Changing a minibinder against a bacterial polyketide cyclase

The target was a bacterial polyketide cyclase, or possibly one domain of it: MWTKTSSLIVDGLSANKVWKVWTDVNQWHTWQDDIEYATLESEFKKGAVLKFKPKGGPKINIELIEVRENSMFIDLTKFPLARMYDSHELIEHGNKLEIKSTLKIEGPLSWLWKKLVAESVASGMDKQLSRLIEKSKNV

The starting binder was a miniprotein of 63 residues: MKISPRVIRVLERMLSRAKSTENPKKRAEFIELVFDFLSEIENPEDEDALVDKFLSKIDELEK

Modelled complex:
Amino acid sequence: MWTKTSSLIVDGLSANKVWKVWTDVNQWHTWQDDIEYATLESEFKKGAVLKFKPKGGPKINIELIEVRENSMFIDLTKFPLARMYDSHELIEHGNKLEIKSTLKIEGPLSWLWKKLVAESVASGMDKQLSRLIEKSKNV
Amino acid sequence: MKISPRVIRVLERMLSRAKSTENPKKRAEFIELVFDFLSEIENPEDEDALVDKFLSKIDELEK
């Protein structure tokens, strides 16, 4: 099992503003520079499946397996013989907001899918959290 | 699942090609081939033929 966590703490930004940006899948391409497309044709809720294609990576379906409004969501990508989980959290500490992503990959071929996909995703996590904050300040 | 040494070599070659490919479209095509290969490997009629087929597809993408 391999895991990577990225987090930032910001002042003066509410969880609900970040939530609106983070869950607007159809607009992910406007602030994430490492994706070709992301689309969701349904509500952002547990059981929803979004279509996703990273630049230089495969077309994948991502299932939302947990959604708690303004607080967190977890999605699942199924690779052959591996499972990738991406956890997204908004944690309020008084007047500060912690924005946290945790990427985990497990399974018999997790070493392969880690090298092909997960490490590339992880390398951009800090940058994408910063861009999420900047986008969220304008909503 | 048991993965033969020959299948491991194929996966390592596909990984090496994907890592060295600067063109994102070609990199994605290599990764899609890994999806296809693993979908077929569980019960191949002829593992060597399957491996040769995917190695040939990798070489074609480099042209």
């Amino acid at each position: 099992m391999w895991t990577k966590t990225s987090s930032l703490i910001v002042d003066g930004l509410s969880a609900n503003k970040v939530w609106k940006v983070w869950t607007d899948v159809n607009q992910w391409h406007t602030w994430q520079d490492d994706i070709e497309y992301a689309t969701l044709e349904s509500e952002f809720k547990k059981g929803a499946v979004l279509k996703f294609k990273p630049k230089g990576g495969p077309k994948i379906n991502i299932e939302l397996i947990e959604v708690r409004e303004n607080s967190m969501f977890i999605d699942l990508t199924k690779f052959p013989l591996a499972r990738m989980y991406d956890s997204h959290e908004l944690i309020e500490h008084g007047n500060k907001l912690e924005i946290k992503s945790t990427l985990k990959i497990e399974g018999p071929l997790s070493w392969l899918w880690k090298k092909l996909v997960a490490e590339s995703v992880a390398s951009g996590m800090d940058k994408q959290l910063s861009r999420l904050i900047e986008k969220s300040k304008n909503v | 699942m048991k993965i033969s040494p020959r299948v491991i070599r194929v996966l390592e070659r596909m990984l090496s090609r994907a890592k060295s490919t600067e063109n994102p479209k070609k990199r994605a095509e290599f990764i899609e081939l890994v999806f296809d290969f693993l979908s077929e490997i569980e019960n191949p009629e002829d593992e060597d033929a399957l491996v040769d087929k995917f190695l040939s597809k990798i070489d074609e993408l480099e042209k």

The site on the target comprised a loop from Gly56 to Lys59, a hydrophobic stretch of Phe79, Pro80 and Leu81, and Leu109 with the following helix, which carried Leu112, Trp113, Lys115 and Leu116. The binder met this surface with its N-terminal loop and first two helices. All structures and binding effects here were computed, so experiments might show something different. Each trial altered the best design so far, called the parent sequence, and was compared with it.

The first trial changed the binder's arginine 27 to glutamate. Arg27, in the second helix, formed a hydrogen bond to the backbone of target Leu116. Once glutamate was in the sequence, predicted affinity was far lower, and the change was dropped. The variant could not be placed reliably on the target. A backbone carbonyl can accept a hydrogen bond from arginine but not from a carboxylate, so the lost donor or the reversed charge may have been responsible.

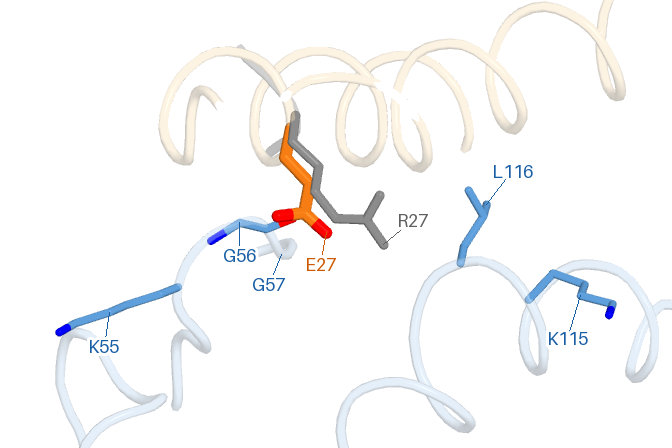
Binder arginine 27 (gray) to glutamate (orange), overlaid on the parent pose, with target Gly56, Lys115 and Leu116 in blue. Throughout, dashed lines are the polar contacts of just the one model drawn; the description keeps to bonds found in a majority of the models.

The second trial combined alanine 28 to isoleucine with leucine 38 to asparagine, both in the second helix. Ala28 lay against target Gly56 and Gly57, and Leu38 against target Pro80, Leu109 and Trp113. Introducing the pair gave much looser modelled binding, and neither was kept. No dependable bound arrangement emerged. Isoleucine may have crowded the glycines, or asparagine may have been too polar for its hydrophobic surroundings, but the effects could not be separated.

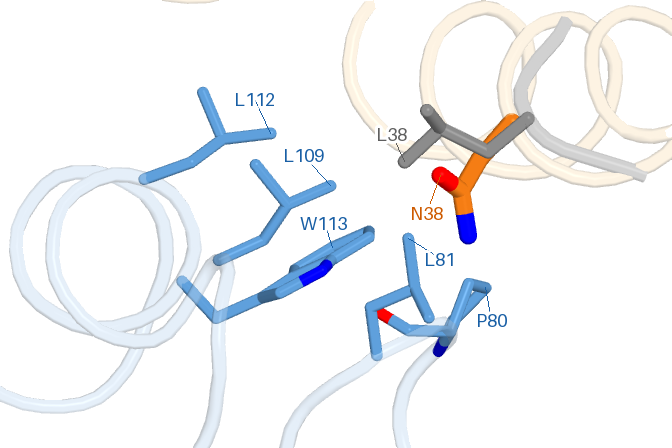
Leucine 38 to asparagine, overlaid on the parent pose, near target Pro80, Leu109 and Trp113.

The third trial paired phenylalanine 35 to valine with leucine 38 to tyrosine. Phe35 touched target Phe79, Pro80 and Trp113, sharing the latter two with Leu38 one helical turn away. With these changes, computed affinity fell sharply, and the parent sequence stood. The binder's position was again uncertain. Valine might have left a gap, and tyrosine might have been too bulky or polar for the space leucine had filled.

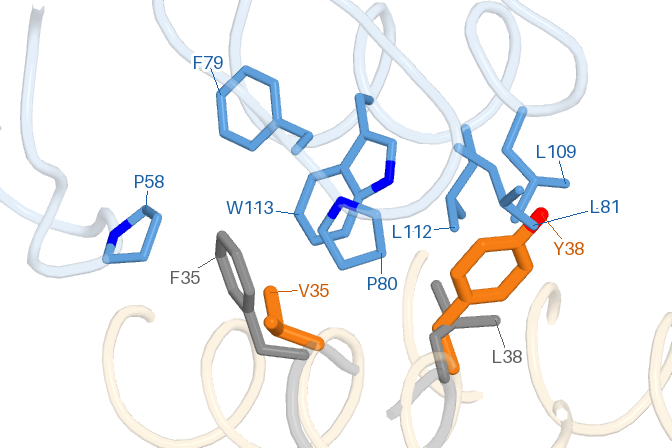
Phenylalanine 35 to valine and leucine 38 to tyrosine, overlaid on the parent pose, near target Phe79, Pro80 and Trp113.

The fourth trial changed alanine 28 to serine, beside the target's glycines, and leucine 38 to isoleucine, among its hydrophobic residues. Once both were present, predicted affinity was higher, and this became the parent sequence. Ser28 formed hydrogen bonds to target Lys53 and the Gly57 backbone. Ile38 kept leucine's partners and added target Leu81, which binder Glu42 now also touched. A small hydroxyl group plausibly suited the loop, and isoleucine's shape the hydrophobic patch, though neither change could be credited alone.

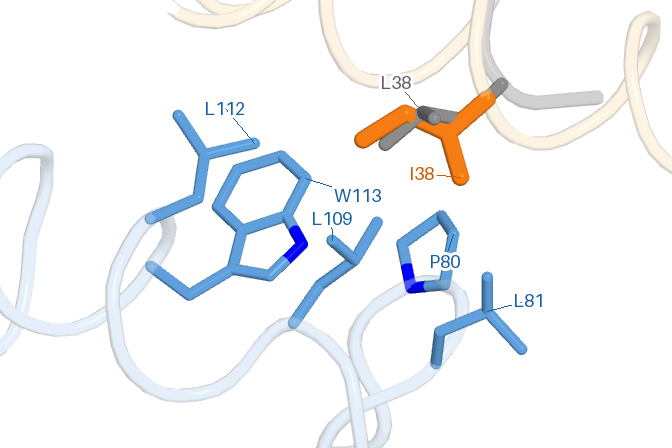
Leucine 38 to isoleucine, with target Pro80, Leu81, Leu109 and Trp113.

The fifth trial changed glutamate 42 to glutamine, where the second helix rested on target Leu81. Introducing glutamine gave tighter modelled binding, and it was carried forward. Gln42 touched the same leucine, so the contacts alone did not explain the gain. A neutral amide may have been easier than a charged group to hold against a hydrophobic side chain.

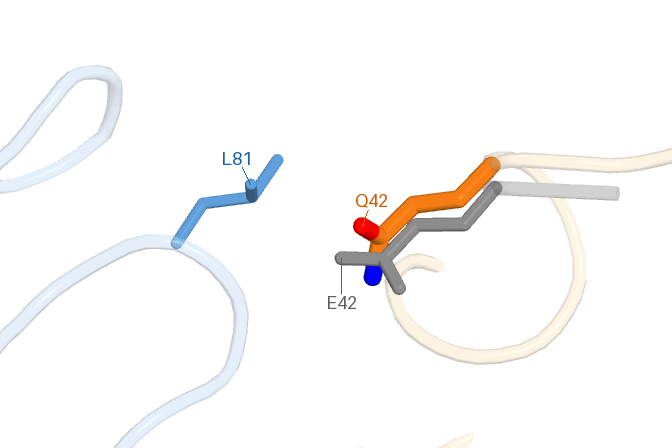
Glutamate 42 to glutamine, beside target Leu81.

The sixth trial changed leucine 11 to isoleucine in the first helix, where Leu11 touched target Leu109 and Leu112. With isoleucine, computed affinity fell, so leucine stayed. Ile11 reached only Leu112, while binder Ile3 lost target Leu109 and binder Leu15 lost target Lys115. Isoleucine branches closer to the backbone than leucine, which may have shifted the packing along this side of the binder.

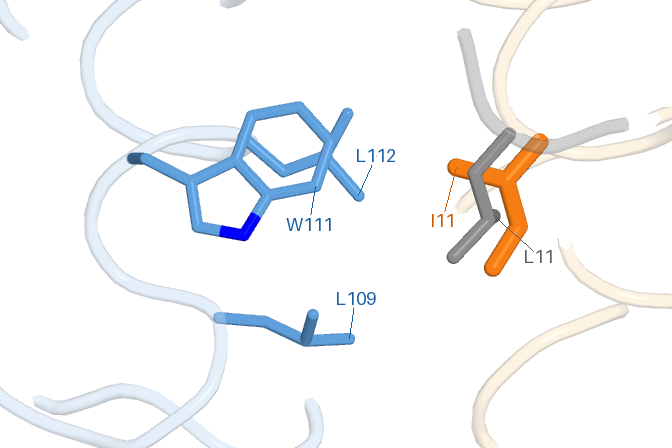
Leucine 11 to isoleucine, with target Leu109, Trp111 and Leu112.

The seventh trial changed valine 34 to threonine. Val34, in the second helix, sat against target Trp113 and Leu116. Once threonine was in place, predicted affinity was higher, and the change joined the parent sequence. Thr34 touched the same residues, leaving the improvement unexplained. Threonine has nearly valine's shape, with a hydroxyl replacing a methyl, which probably let it preserve the fit.

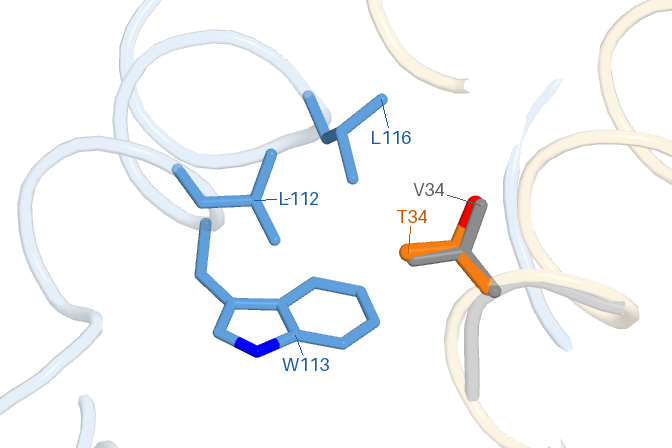
Valine 34 to threonine, with target Leu112, Trp113 and Leu116.

The eighth trial changed arginine 27 to lysine. In the current parent sequence, Arg27 leaned on target Gly56. Introducing lysine left modelled binding about steady, and arginine was retained. Lys27 also touched Gly56. Taken with the earlier glutamate result, this suggested that a long, positive side chain mattered more than arginine's particular head group.

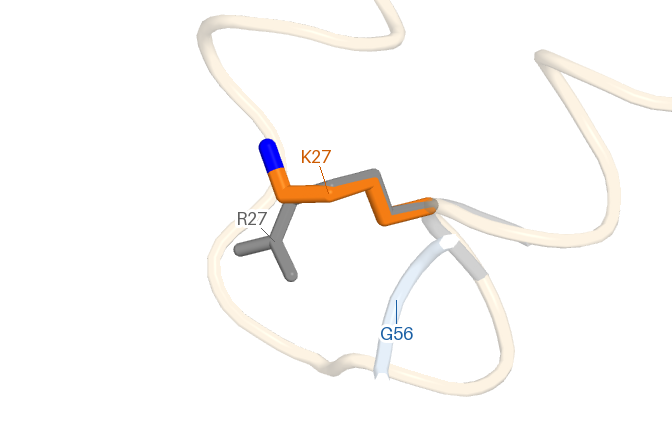
Arginine 27 to lysine, beside target Gly56.

The ninth trial changed isoleucine 3 to asparagine in the N-terminal loop, where Ile3 touched target Leu109. With asparagine, expected affinity fell, and the change was discarded. Asn3 found no lasting partner, and binder Leu11 lost target Leu109 and Leu112, although binder Arg27 gained hydrogen bonds to the target backbone at Gly56 and Leu116. Ile3 probably supported a small hydrophobic cluster whose loss those bonds could not offset.

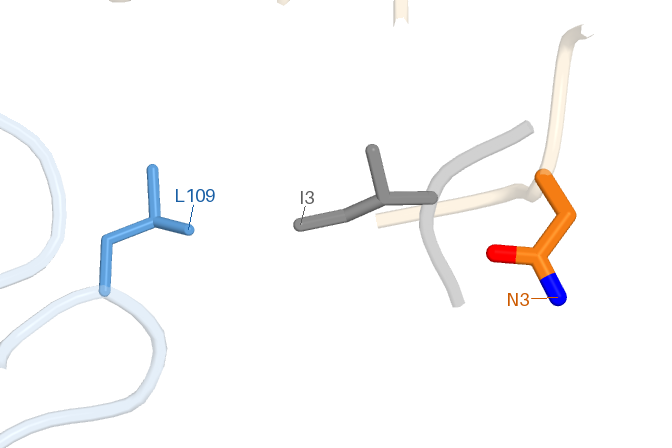
Isoleucine 3 to asparagine, with target Leu109.

The tenth trial changed glutamate 32 to valine. Glu32, in the second helix, lay against target Pro58 and formed a hydrogen bond to the Lys59 backbone. Once valine was in the sequence, predicted affinity was lower, so glutamate remained. Val32 still touched Pro58, but its side chain could not make the hydrogen bond, a likely cause of the decline. Binder Ser28 also lost its bond to target Lys53, and binder Leu11 its contact with target Leu112.

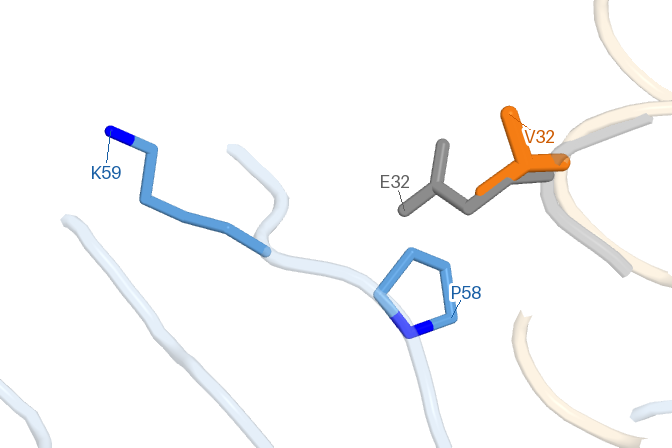
Glutamate 32 to valine, with target Pro58 and Lys59.

The eleventh trial changed glutamate 32 to aspartate, presenting the same charge to target Pro58 and Lys59. Introducing aspartate gave looser modelled binding, and it was not kept. Asp32 only grazed those residues, without the hydrogen bond. Being one methylene shorter, it probably could not span the gap, so the position appeared to need reach as well as polarity.

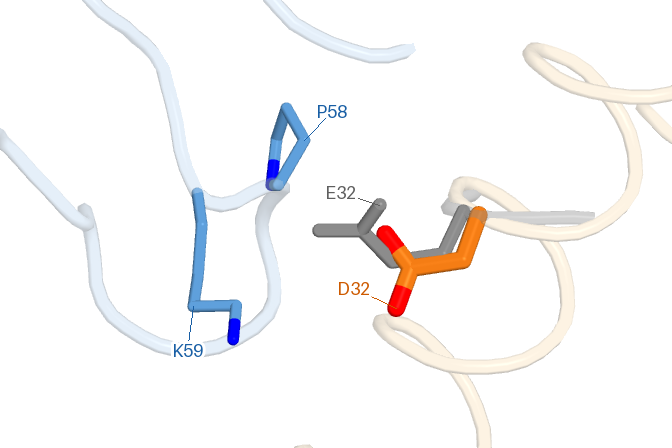
Glutamate 32 to aspartate, with target Pro58 and Lys59.

The twelfth trial changed isoleucine 31 to leucine. Ile31 projected from the second helix between target Pro58 and Leu116. With leucine, computed affinity fell steeply, and the parent sequence was unchanged. Leu31 kept both partners and added target Gly57, while binder Thr34 lost target Leu116. The different branching may have disturbed the neighbouring packing, though these modest shifts did not account for so large a drop.

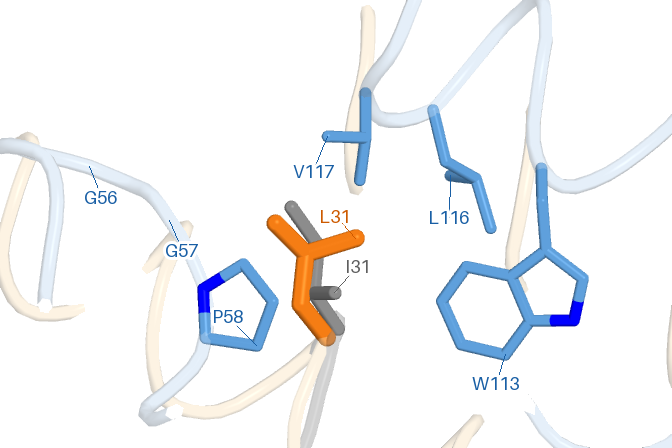
Isoleucine 31 to leucine, with target Gly57, Pro58, Trp113 and Leu116.

The thirteenth trial changed leucine 15 to histidine in the first helix. Leu15 nestled against target Leu112, Lys115 and Leu116. Once histidine was present, predicted affinity was far lower, and leucine was retained. His15 lost Leu112 but kept the others, and binder Arg27 gained hydrogen bonds to the backbone of target Gly56 and Leu116. A flat, polar ring was probably a poor substitute for an aliphatic side chain among the target's leucines.

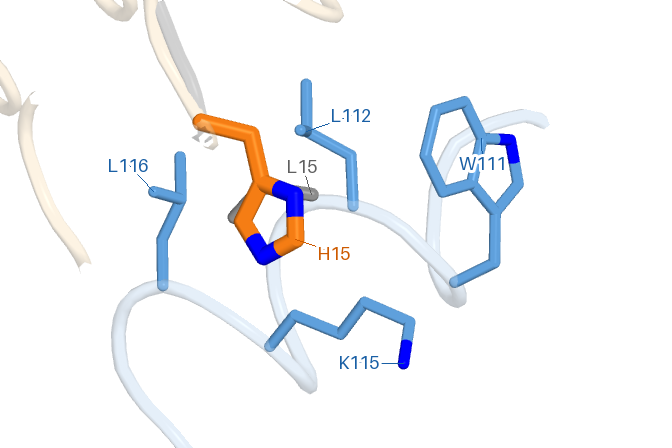
Leucine 15 to histidine, with target Leu112, Lys115 and Leu116.

The fourteenth trial changed phenylalanine 35 to tryptophan, at the position facing target Phe79, Pro80 and Trp113. Introducing tryptophan gave tighter modelled binding, and the variant became the parent sequence. Trp35 held those contacts and extended to target Pro58 and Ile60, although binder Thr34 no longer touched target Trp113. The larger ring system likely covered more hydrophobic surface, bridging the separate segments of the site.

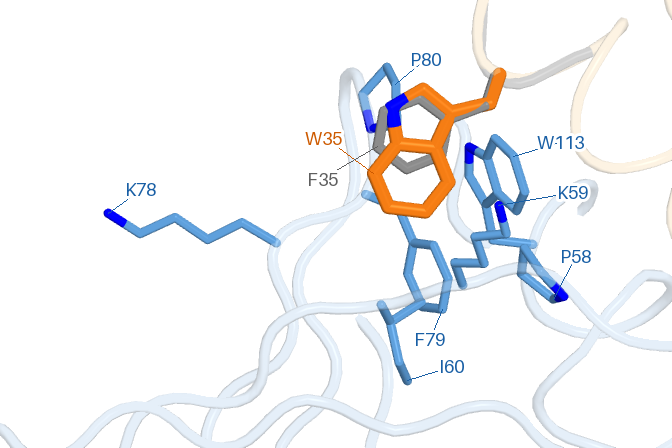
Phenylalanine 35 to tryptophan, with target Pro58, Ile60, Phe79, Pro80 and Trp113.

The fifteenth trial changed serine 39 to leucine. Ser39, in the second helix, only brushed target Pro80. With leucine, expected affinity stayed about where it had been, and serine remained. Leu39 did settle against Pro80, but this contact at the rim perhaps buried too little surface to matter.

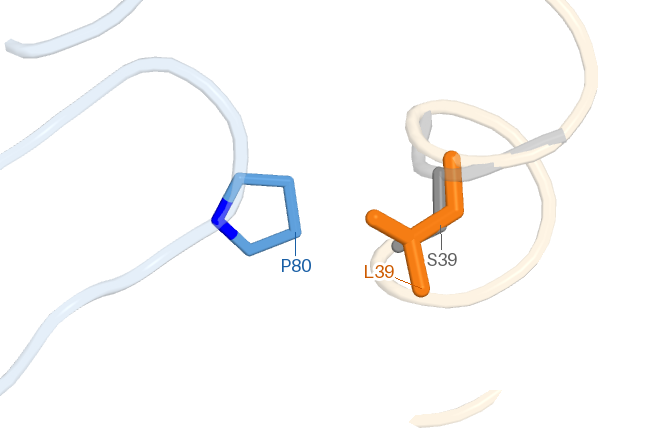
Serine 39 to leucine, beside target Pro80.

The sixteenth trial again changed isoleucine 31 to leucine, now with Trp35 in the binder. Here Ile31 touched target Pro58, Trp113 and Leu116. Once leucine was in the sequence, predicted affinity was lower, though less severely than before, and isoleucine stayed. Leu31 gained target Gly57 and lost Trp113, while binder Thr34 traded target Leu116 for Trp113. In both backgrounds leucine cost Thr34 its contact with Leu116, suggesting that isoleucine's shape helped these neighbours fit together.

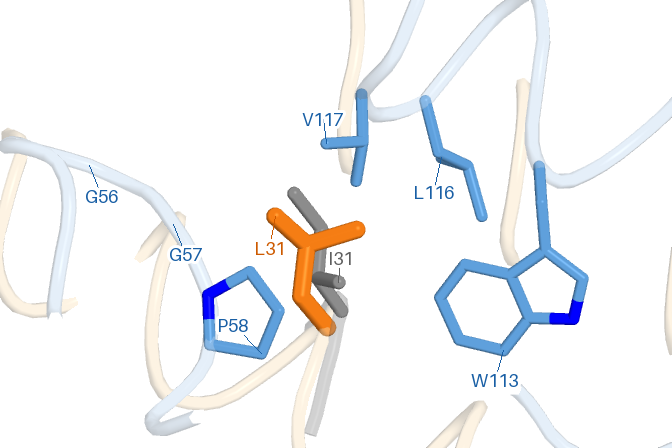
Isoleucine 31 to leucine, among target Gly57, Pro58, Trp113 and Leu116.

The seventeenth trial changed proline 24 to histidine. Pro24, early in the second helix, made only glancing contact with target Gly56. Introducing histidine left modelled binding essentially steady, and it was not adopted. His24 lay against target Lys55 and Gly56, but these peripheral contacts may have been too exposed to solvent to add much.

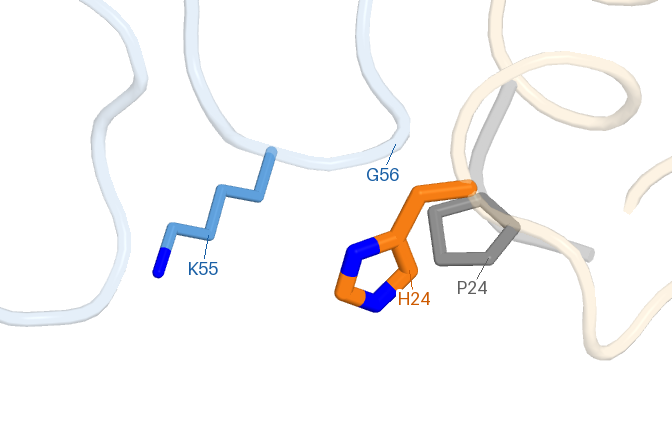
Proline 24 to histidine, with target Lys55 and Gly56.

The eighteenth trial changed methionine 1 to lysine at the binder's N-terminus, where Met1 touched target Leu81. With lysine, computed affinity stayed roughly where it had been, and methionine was kept. Lys1 made no consistent contact with the target, which suggested that the original contact, from a probably mobile chain end, had contributed little.

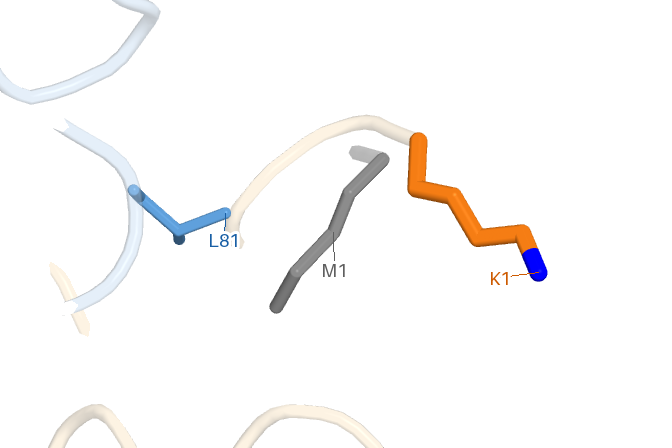
Methionine 1 to lysine, with target Leu81.

The best design overall was the parent sequence established in the fourteenth trial: MKISPRVIRVLERMLSRAKSTENPKKRSEFIELTWDFISEIQNPEDEDALVDKFLSKIDELEK

It carried alanine 28 to serine, valine 34 to threonine, phenylalanine 35 to tryptophan, leucine 38 to isoleucine and glutamate 42 to glutamine. Its predicted binding was far better than that of the starting design, and its interface was modelled with confidence.

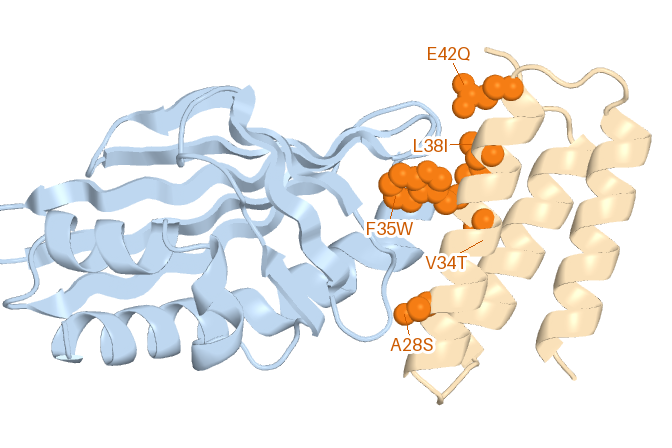
The whole final complex, with the target in pale blue, the binder in pale orange and the side chains that differ from the start as orange spheres.

Against this target, the predictions favored a hydrophobic core on the binder's second helix: isoleucine at 31, a large aromatic ring at 35 and an aliphatic side chain at 38, together covering target Pro58, Phe79, Pro80, Trp113 and Leu116. Binder Ile3, Leu11 and Leu15 extended that surface over target Leu109 and Leu112. Around the core, they favored a long, positive side chain at 27, glutamate at 32 to reach the target backbone, threonine at 34 and neutral glutamine at 42. A small hydrogen-bonding serine at 28 was also favored, though tested only together with isoleucine at 38.

The predictions argued against a negative charge at binder position 27, polar replacements at 3 and 15, and shorter side chains at 32. They also disfavored isoleucine at 28 paired with asparagine at 38, and valine at 35 paired with tyrosine at 38. Even exchanging leucine and isoleucine was costly at 11 and 31, whereas added contacts at 24 and 39 made little difference. Predicted affinity depended more on the precise fit of the central side chains than on extra contact at the edges.